Mutations in a minibinder against BH0976

The binder covered a long, mostly helical face of the BH0976 protein from Halalkalibacterium halodurans, where leucine, isoleucine, valine and methionine side chains lay among polar and charged ones. The binder, a 91-residue miniprotein, met this surface with its second and third helices. All structures and outcomes here were computed by a prediction model, not measured, and real binding may differ.

Target sequence: MSDYSSRINALNREIGVLNDAISVAQSRRQELAETRRQLVTGKSQLSTDKELIKKPETGEPGSIGTHASNHEGAERSMVLKGHEDLPVQVQEMIDAIDSERDRLQDRIDGHRRSISSKRNTIRHLRERQRIENARKGS

Starting binder sequence: MLAEFIRAAIELISDPDTSLTELASVVLAVMRAFIAAIRNGSGSIGRIFALIEFALEQFNKKLNGDDPPPSVDRREESFEEYVEAIEKEDK

The two are predicted to dock like this:
Amino acid sequence: MSDYSSRINALNREIGVLNDAISVAQSRRQELAETRRQLVTGKSQLSTDKELIKKPETGEPGSIGTHASNHEGAERSMVLKGHEDLPVQVQEMIDAIDSERDRLQDRIDGHRRSISSKRNTIRHLRERQRIENARKGS
Amino acid sequence: MLAEFIRAAIELISDPDTSLTELASVVLAVMRAFIAAIRNGSGSIGRIFALIEFALEQFNKKLNGDDPPPSVDRREESFEEYVEAIEKEDK
């Protein structure tokens, strides 16, 4: 005598675990979306700040014809290199977030396919049980 | 001031409980401090730049990482070594 009830209960527990995994992945994707928005805003702010450095409208001394020192020039060169790379670095963070969000979505999709397969098996087992119950009752 | 800002940033970057969103905020704050130091002609530009690189490294580890962050003492030593290397190159 087959007991389909035990198999159905095991499948329902597995579906529960998969649904919990989907919820965790969705929550992480939401956190990444929030972080992404913050980085997009911050990248724009850095670009604006960068333009203010290149256009010093106040505080300039009256000695425009003076030669810059080699020490100040070397430090200024490092500053300009680092400053020009900052928005690029933020964009790389955004791209890394987008890649991780895609990986999480693929995980969610895989879990949903597994749930669908397990639900189909449950439907089959329930039909077999109904047939067995009808045969016994007759 | 700047020293207290750097200390607070190191604490947040090194803390394993700091969220990814908080790390992103620290990265942006340190980047803005770097730009401000440029505008003010500060001599701490190298240290702030090193802190940016440290924060970016920890952000990427937290985004993709399977490993726990190192201990606080080790993180502080690692950051000091990183900063020292950069300061030697500036000179």

Each trial applied one or more mutations to the best design so far, initially the starting binder, and was compared with that design. Mutated positions always belong to the binder.

Trial 1 tested L28->Y in helix 2, where the leucine rested against target Q38, L39 and G42. The variant was predicted to bind far worse, and the model could not place it reliably on the target. Glycine has no side chain, so target G42 probably leaves a shallow hollow that accommodates leucine but not a long, rigid aromatic ring.

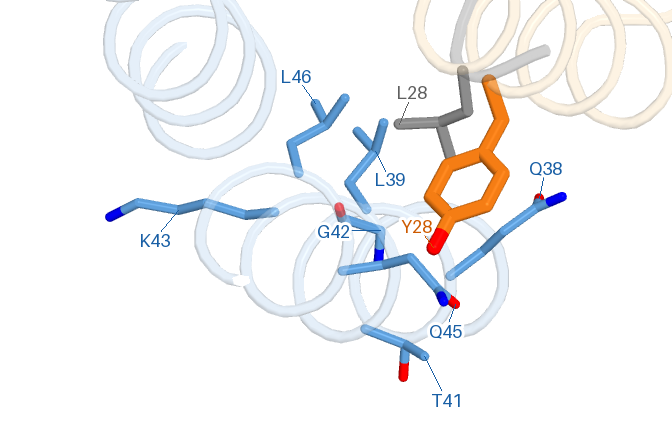
L28->Y overlaid on the earlier pose near target Q38, L39 and G42, with the old side chain gray, the new one orange and target residues blue. In every panel, a dashed line is a polar contact in that particular model; the text goes by what most predictions agree on, which may be fewer bonds.

Trial 2 combined L20->Q/F59->M. Binder L20, in helix 2, grazed target R28, E31, L32 and T35, while F59, in helix 3, lay against target T35, M93 and I97. With both in place, modelled binding was much weaker and no dependable pose emerged. A flexible methionine may cover that largely nonpolar patch less well than a ring, although the polar glutamine could also have contributed.

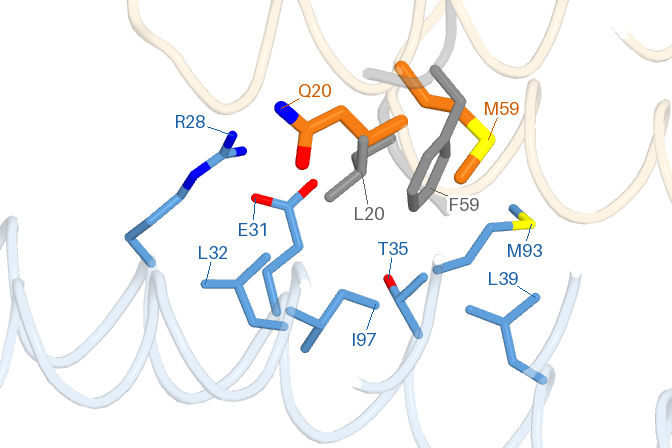
L20->Q/F59->M overlaid on the earlier pose, with target L32, T35, M93 and I97.

Trial 3 introduced R32->E/F59->T. Binder R32, in helix 2, touched target Q45 and formed a salt bridge with target D49; F59 covered target T35, M93 and I97. Under these mutations, predicted binding was far worse, with the binder's position left uncertain. Glutamate would face a like charge at D49, and threonine would leave much of the phenylalanine's space empty. Either could account for the loss.

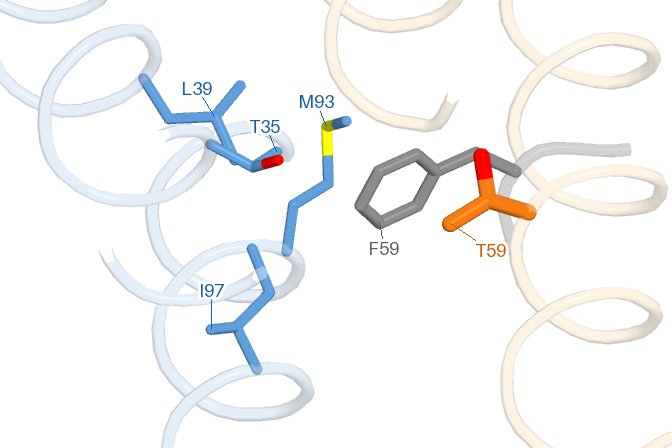
F59->T overlaid on the earlier pose, with target T35, L39, M93 and I97.

Trial 4 paired L20->A/D90->T. Binder L20 lightly touched target R28, E31, L32 and T35, and D90, in helix 4, had no lasting target contact. The model indicated that the pair likely diminished binding. The pose shifted, A20 only brushed target R28, and T90 made no stable contact. The leucine may have helped seat the end of helix 2, but its effect was not separated from that of the other mutation.

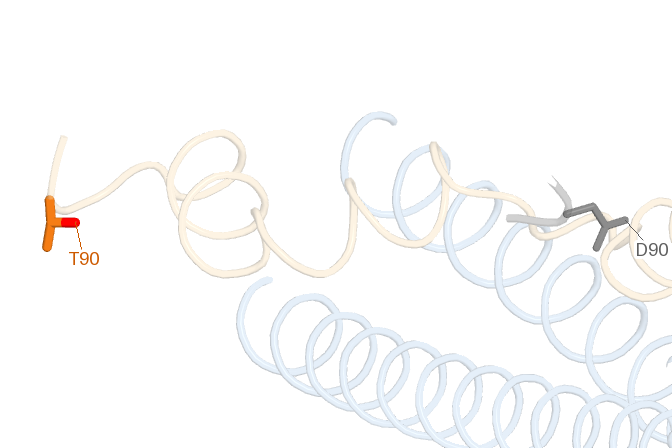
D90->T with the old binder overlaid on the new pose and no target residue close enough to draw.

Trial 5 made the single change S25->Y in helix 2, replacing a serine hydrogen-bonded to target Q38. The variant was expected to bind about as well and was not kept. The tyrosine only skimmed Q38, which suggested that the hydrogen bond was dispensable and that this position had room for a large side chain.

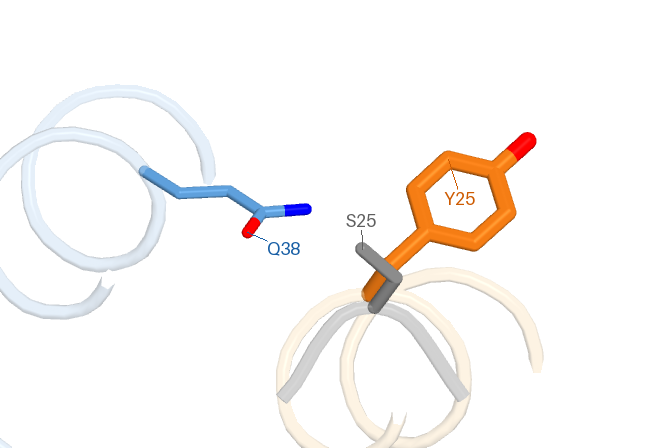
S25->Y beside target Q38.

Trial 6 tested L28->M/F34->M, both in helix 2. Binder L28 contacted target Q38, L39 and G42, and F34 contacted target G82 and L86. With the two methionines in place, the binder plausibly bound worse, according to the model. M28 kept L39 and G42 and exchanged Q38 for target L46, M34 retained only G82, and the salt bridge from binder R32 to target D49 disappeared. Flexible chains may have fitted the surfaces around the target glycines less snugly, though neither mutation was tested alone.

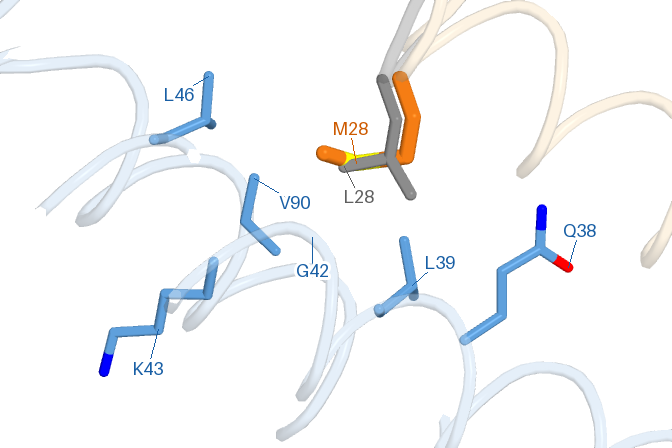
L28->M with target Q38, L39, G42 and L46.

Trial 7 combined T21->N/V27->I in helix 2. Binder T21 hydrogen-bonded to target T35, and V27 sat against target M93. Predicted binding was essentially unaffected, and the pair was set aside. N21 bonded to target Q38 instead, while I27 stayed on M93. Binder S25 and L28 lost their contacts with Q38, and binder L63 gained one with target L32. These conservative changes appeared to trade contacts for others of similar value.

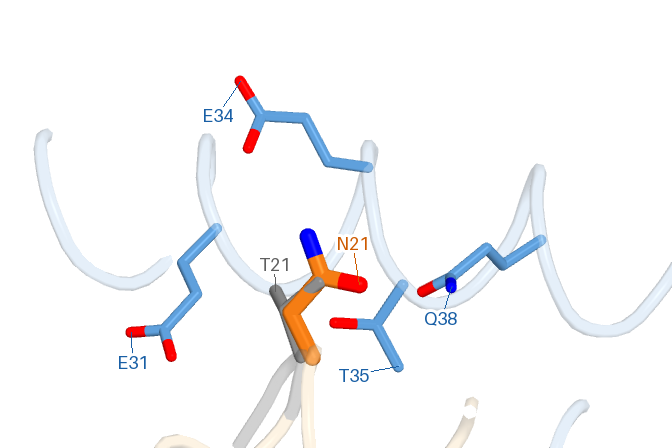
T21->N with target E31, E34, T35 and Q38.

Trial 8 introduced L28->F/M31->E. Binder L28 lay on target Q38, L39 and G42, and M31, a turn further along helix 2, reached target L46, L86 and V90. The computation pointed to greatly diminished binding and gave no trustworthy arrangement of the complex. Phenylalanine may have crowded the hollow as tyrosine seemed to, while glutamate would bury a charge among hydrophobic residues. Their separate costs remained unknown.

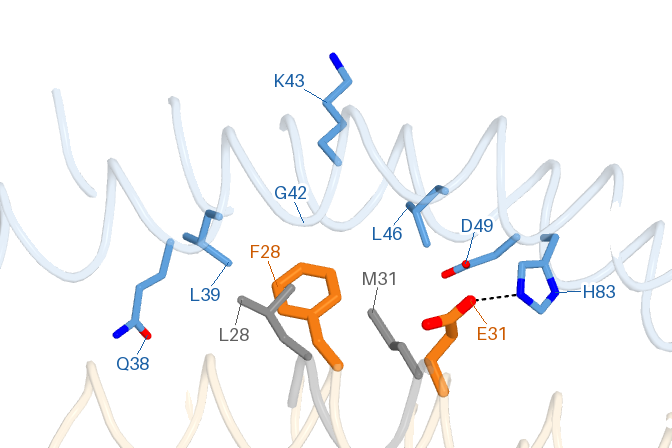
L28->F/M31->E with target L39, G42, L46 and D49.

Trial 9 tested L28->K alone, again replacing the leucine against target Q38, L39 and G42. This variant was predicted to bind much more weakly, and its placement was unresolved. Lysine is flexible, but its charged tip would be costly to bury beside L39. Together with the earlier substitutions, this suggested a site selective for both compact shape and nonpolar character.

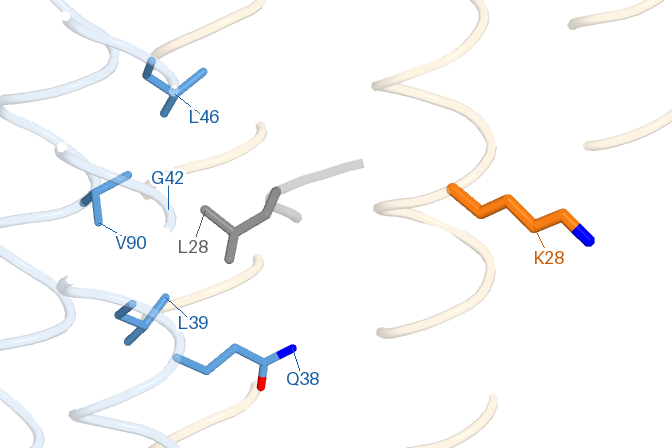
L28->K overlaid on the earlier pose, with target Q38, L39 and G42.

Trial 10 made the change L56->I in helix 3, where the leucine contacted target Q89 and M93. With isoleucine in place, the binder was modelled as binding better, and this became the best design so far. I56 kept the contact with Q89 but not, in this structure, with M93, so the contacts did not explain the gain. Branching closer to the backbone may have subtly altered how the helix sat.

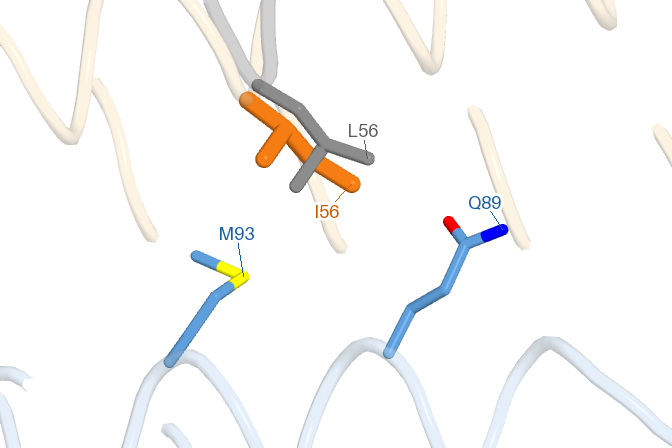
L56->I with target Q89 and M93.

Trial 11 added I38->L/G46->K to the design carrying I56. Binder I38, in helix 2, lay against target I53 and V79, and G46, in helix 3, just reached target M78. Computed binding was about the same, so neither mutation was retained. The pose moved, L38 kept only V79, and K46 found no lasting partner. Binder R32, R39 and F49 lost contacts with target Q45, L52 and K81, respectively. Why these losses cost so little was unclear.

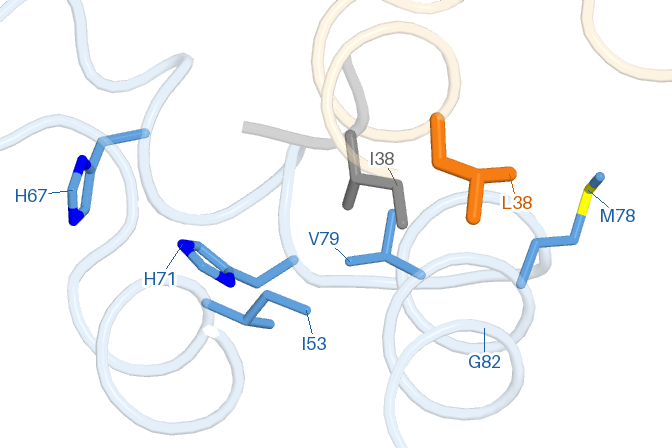
I38->L with target I53, H67, H71 and V79.

Trial 12 tested I38->S/D67->N. Binder I38 contacted target I53 and V79, whereas D67 lay in a loop without a regular target partner. From what the model showed, the pair likely enhanced binding, and it joined I56 in the best design so far. S38 still touched V79 and formed hydrogen bonds with target H83 and, through backbone, target H71. N67 made no stable contact.

Nearby, binder F34 gained target V79 and binder I35 gained target L46, while binder R39 lost target L52 but made a backbone hydrogen bond with target N70. A small hydroxyl side chain may have suited the histidines and let the helix settle closer. This made serine the more plausible cause, although no variant separated it from N67.

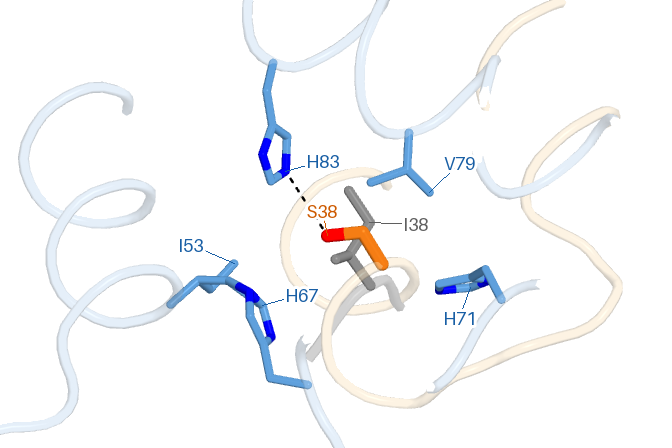
I38->S with target I53, H71, V79 and H83.

Trial 13 combined A24->L/L63->M. Binder A24, in helix 2, sat against target L39, and L63, in helix 3, contacted target L32, A96, I97 and E100. The variant was predicted to bind far worse. In a shifted pose, L24 met target T35 and I97, and M63 only grazed A96. Binder L20 and T21 lost target T35, and binder S25 lost target Q38. New contacts from binder M31, R32 and F34 apparently did not compensate. The larger residue at 24 may have wedged the helices apart, or the methionine may have held its patch poorly.

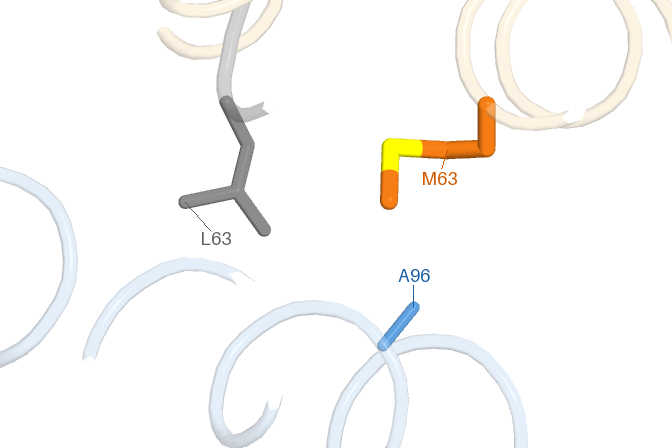
L63->M near target A96, with the old binder overlaid on the new pose.

Trial 14 paired A8->L/T21->K. Binder A8, in helix 1, had no persistent target contact, and T21 hydrogen-bonded to target T35. With these in place, the binder plausibly bound the same in the model, and the pair was not adopted. L8 remained uninvolved, and K21 made a backbone hydrogen bond with target Q38. One polar contact seemed to substitute for another.

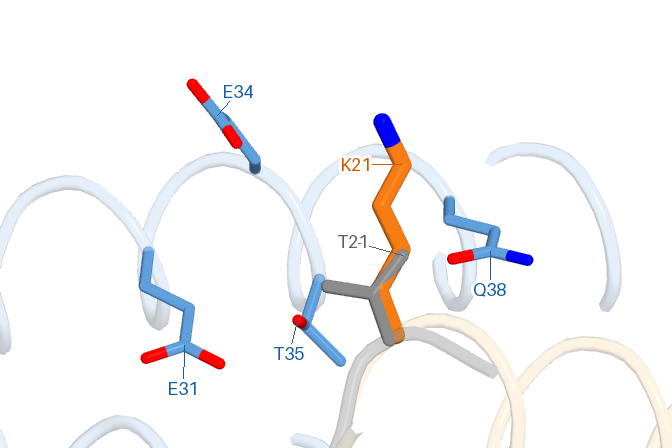
T21->K with target E31, E34, T35 and Q38.

Trial 15 introduced F49->K in helix 3, where the ring lay across target M78, K81 and G82. Under this mutation, predicted binding changed little, and phenylalanine was kept. K49 held only M78. Binder M31 gained target Q89, binder R32 lost target Q45, and binder F34 lost target M78 and V79. The site was probably exposed enough for the lysine's hydrocarbon stem to meet M78 while its charge stayed in water.

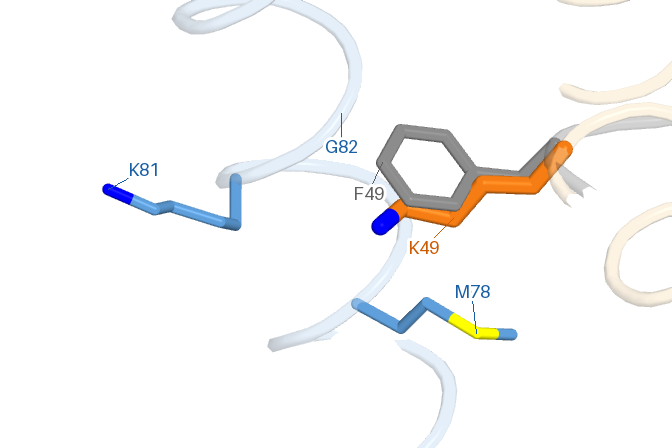
F49->K with target M78, K81 and G82.

Trial 16 tested A24->V/F49->K. Binder A24 touched target L39, and F49 covered target M78, K81 and G82. The model suggested no appreciable effect on binding, so the best design so far stood. V24 reached target T35, Q38 and L39, and K49 again kept only M78. Binder T21 exchanged its hydrogen bond to target T35 for a backbone one with Q38, while binder F34 and I52 lost target M78 and L86, respectively. Since K49 alone had been neutral, valine appeared to fit at 24 without adding anything.

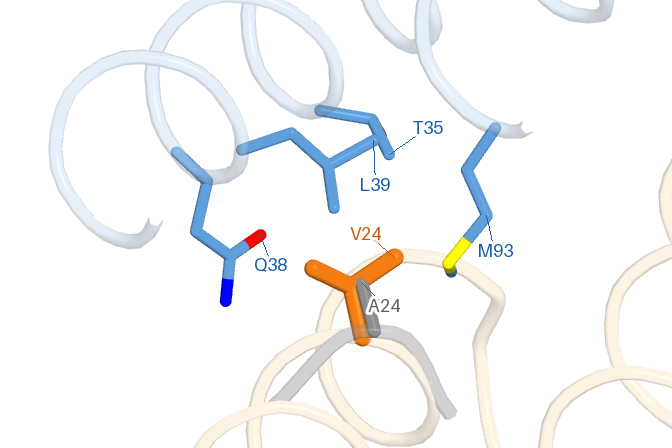
A24->V with target T35, Q38, L39 and M93.

Trial 17 examined T21->K on its own, replacing the threonine bonded to target T35. The variant was expected to bind about equally well and was not carried forward. K21 only brushed target E34, T35 and Q38, forming no salt bridge with the glutamate. The similar results with threonine, asparagine and lysine suggested that no particular hydrogen bond was needed here.

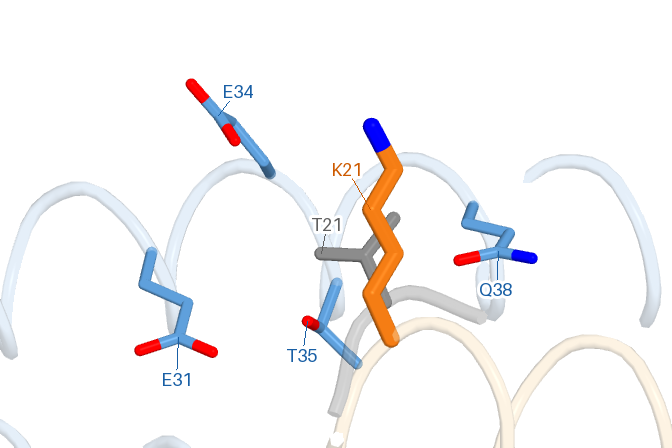
T21->K with target E31, E34, T35 and Q38.

Trial 18 made the change V72->D at a binder loop position that had no consistent contact with the target. With aspartate in place, modelled binding stayed about the same, and valine was retained. D72 did not engage the target either, so the added charge was probably too remote to matter.

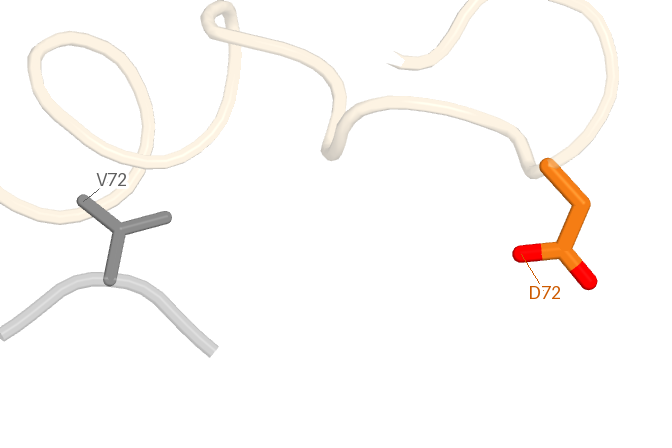
V72->D with the old binder overlaid on the new pose and no target residue close enough to draw.

Trial 19 tested S42->D in the binder loop between helices 2 and 3, where the serine lightly touched target H71 and E75. Predicted binding was effectively unchanged, and the mutation was not kept. D42 only skirted H71. At this margin of the interface, aspartate could probably remain solvated and avoid the like charge of E75.

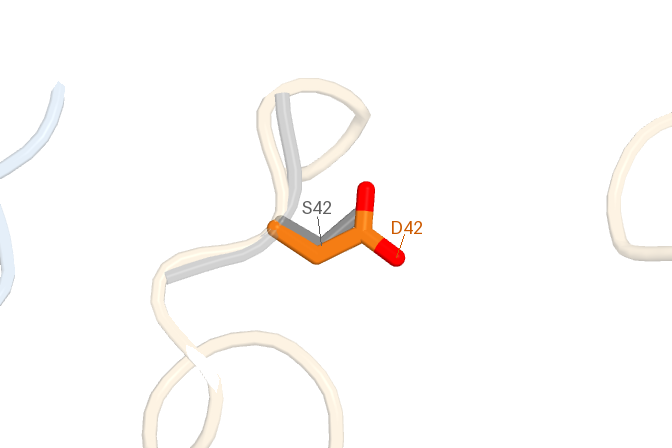
S42->D with no target residue close enough to draw.

The best design overall came from trial 12 and carried I38->S/L56->I/D67->N. It was predicted to bind far better than the starting binder, and its interface was modelled with confidence. In this complex, binder I56 contacted both target Q89 and M93.

Final binder sequence: MLAEFIRAAIELISDPDTSLTELASVVLAVMRAFIAASRNGSGSIGRIFALIEFAIEQFNKKLNGDNPPPSVDRREESFEEYVEAIEKEDK

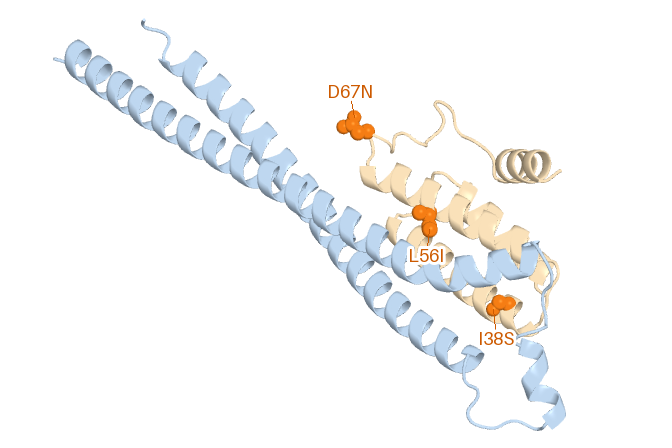
The whole final complex, with the target pale blue, the binder pale orange and side chains that differ from the start shown as orange spheres.

Taken together, the predictions favored a closely fitted hydrophobic strip along binder helices 2 and 3. The clearest preference was for leucine at 28, against target L39 and G42, where tyrosine and lysine were each very costly in the model. Isoleucine was favored over leucine at 56, beside target Q89 and M93. Evidence from paired mutations supported keeping binder M31 against target L46, L86 and V90, F34 against target G82 and L86, F59 against target M93 and I97, and L63 against target A96 and I97. It likewise supported leucine at 20 and a small residue, alanine or valine, at 24.

Among polar residues, the predictions favored binder R32 opposite target D49 and a small hydrogen-bonding serine at 38 near target H71 and H83, the latter tested only together with N67. Binder positions 21, 25, 42, 49 and 72 accepted the substitutions tried without predicted benefit. The changes to avoid, on this computed evidence, were aromatic rings at 28, charges within the hydrophobic strip, an acid facing target D49, and methionine in place of the well-seated leucines and phenylalanines.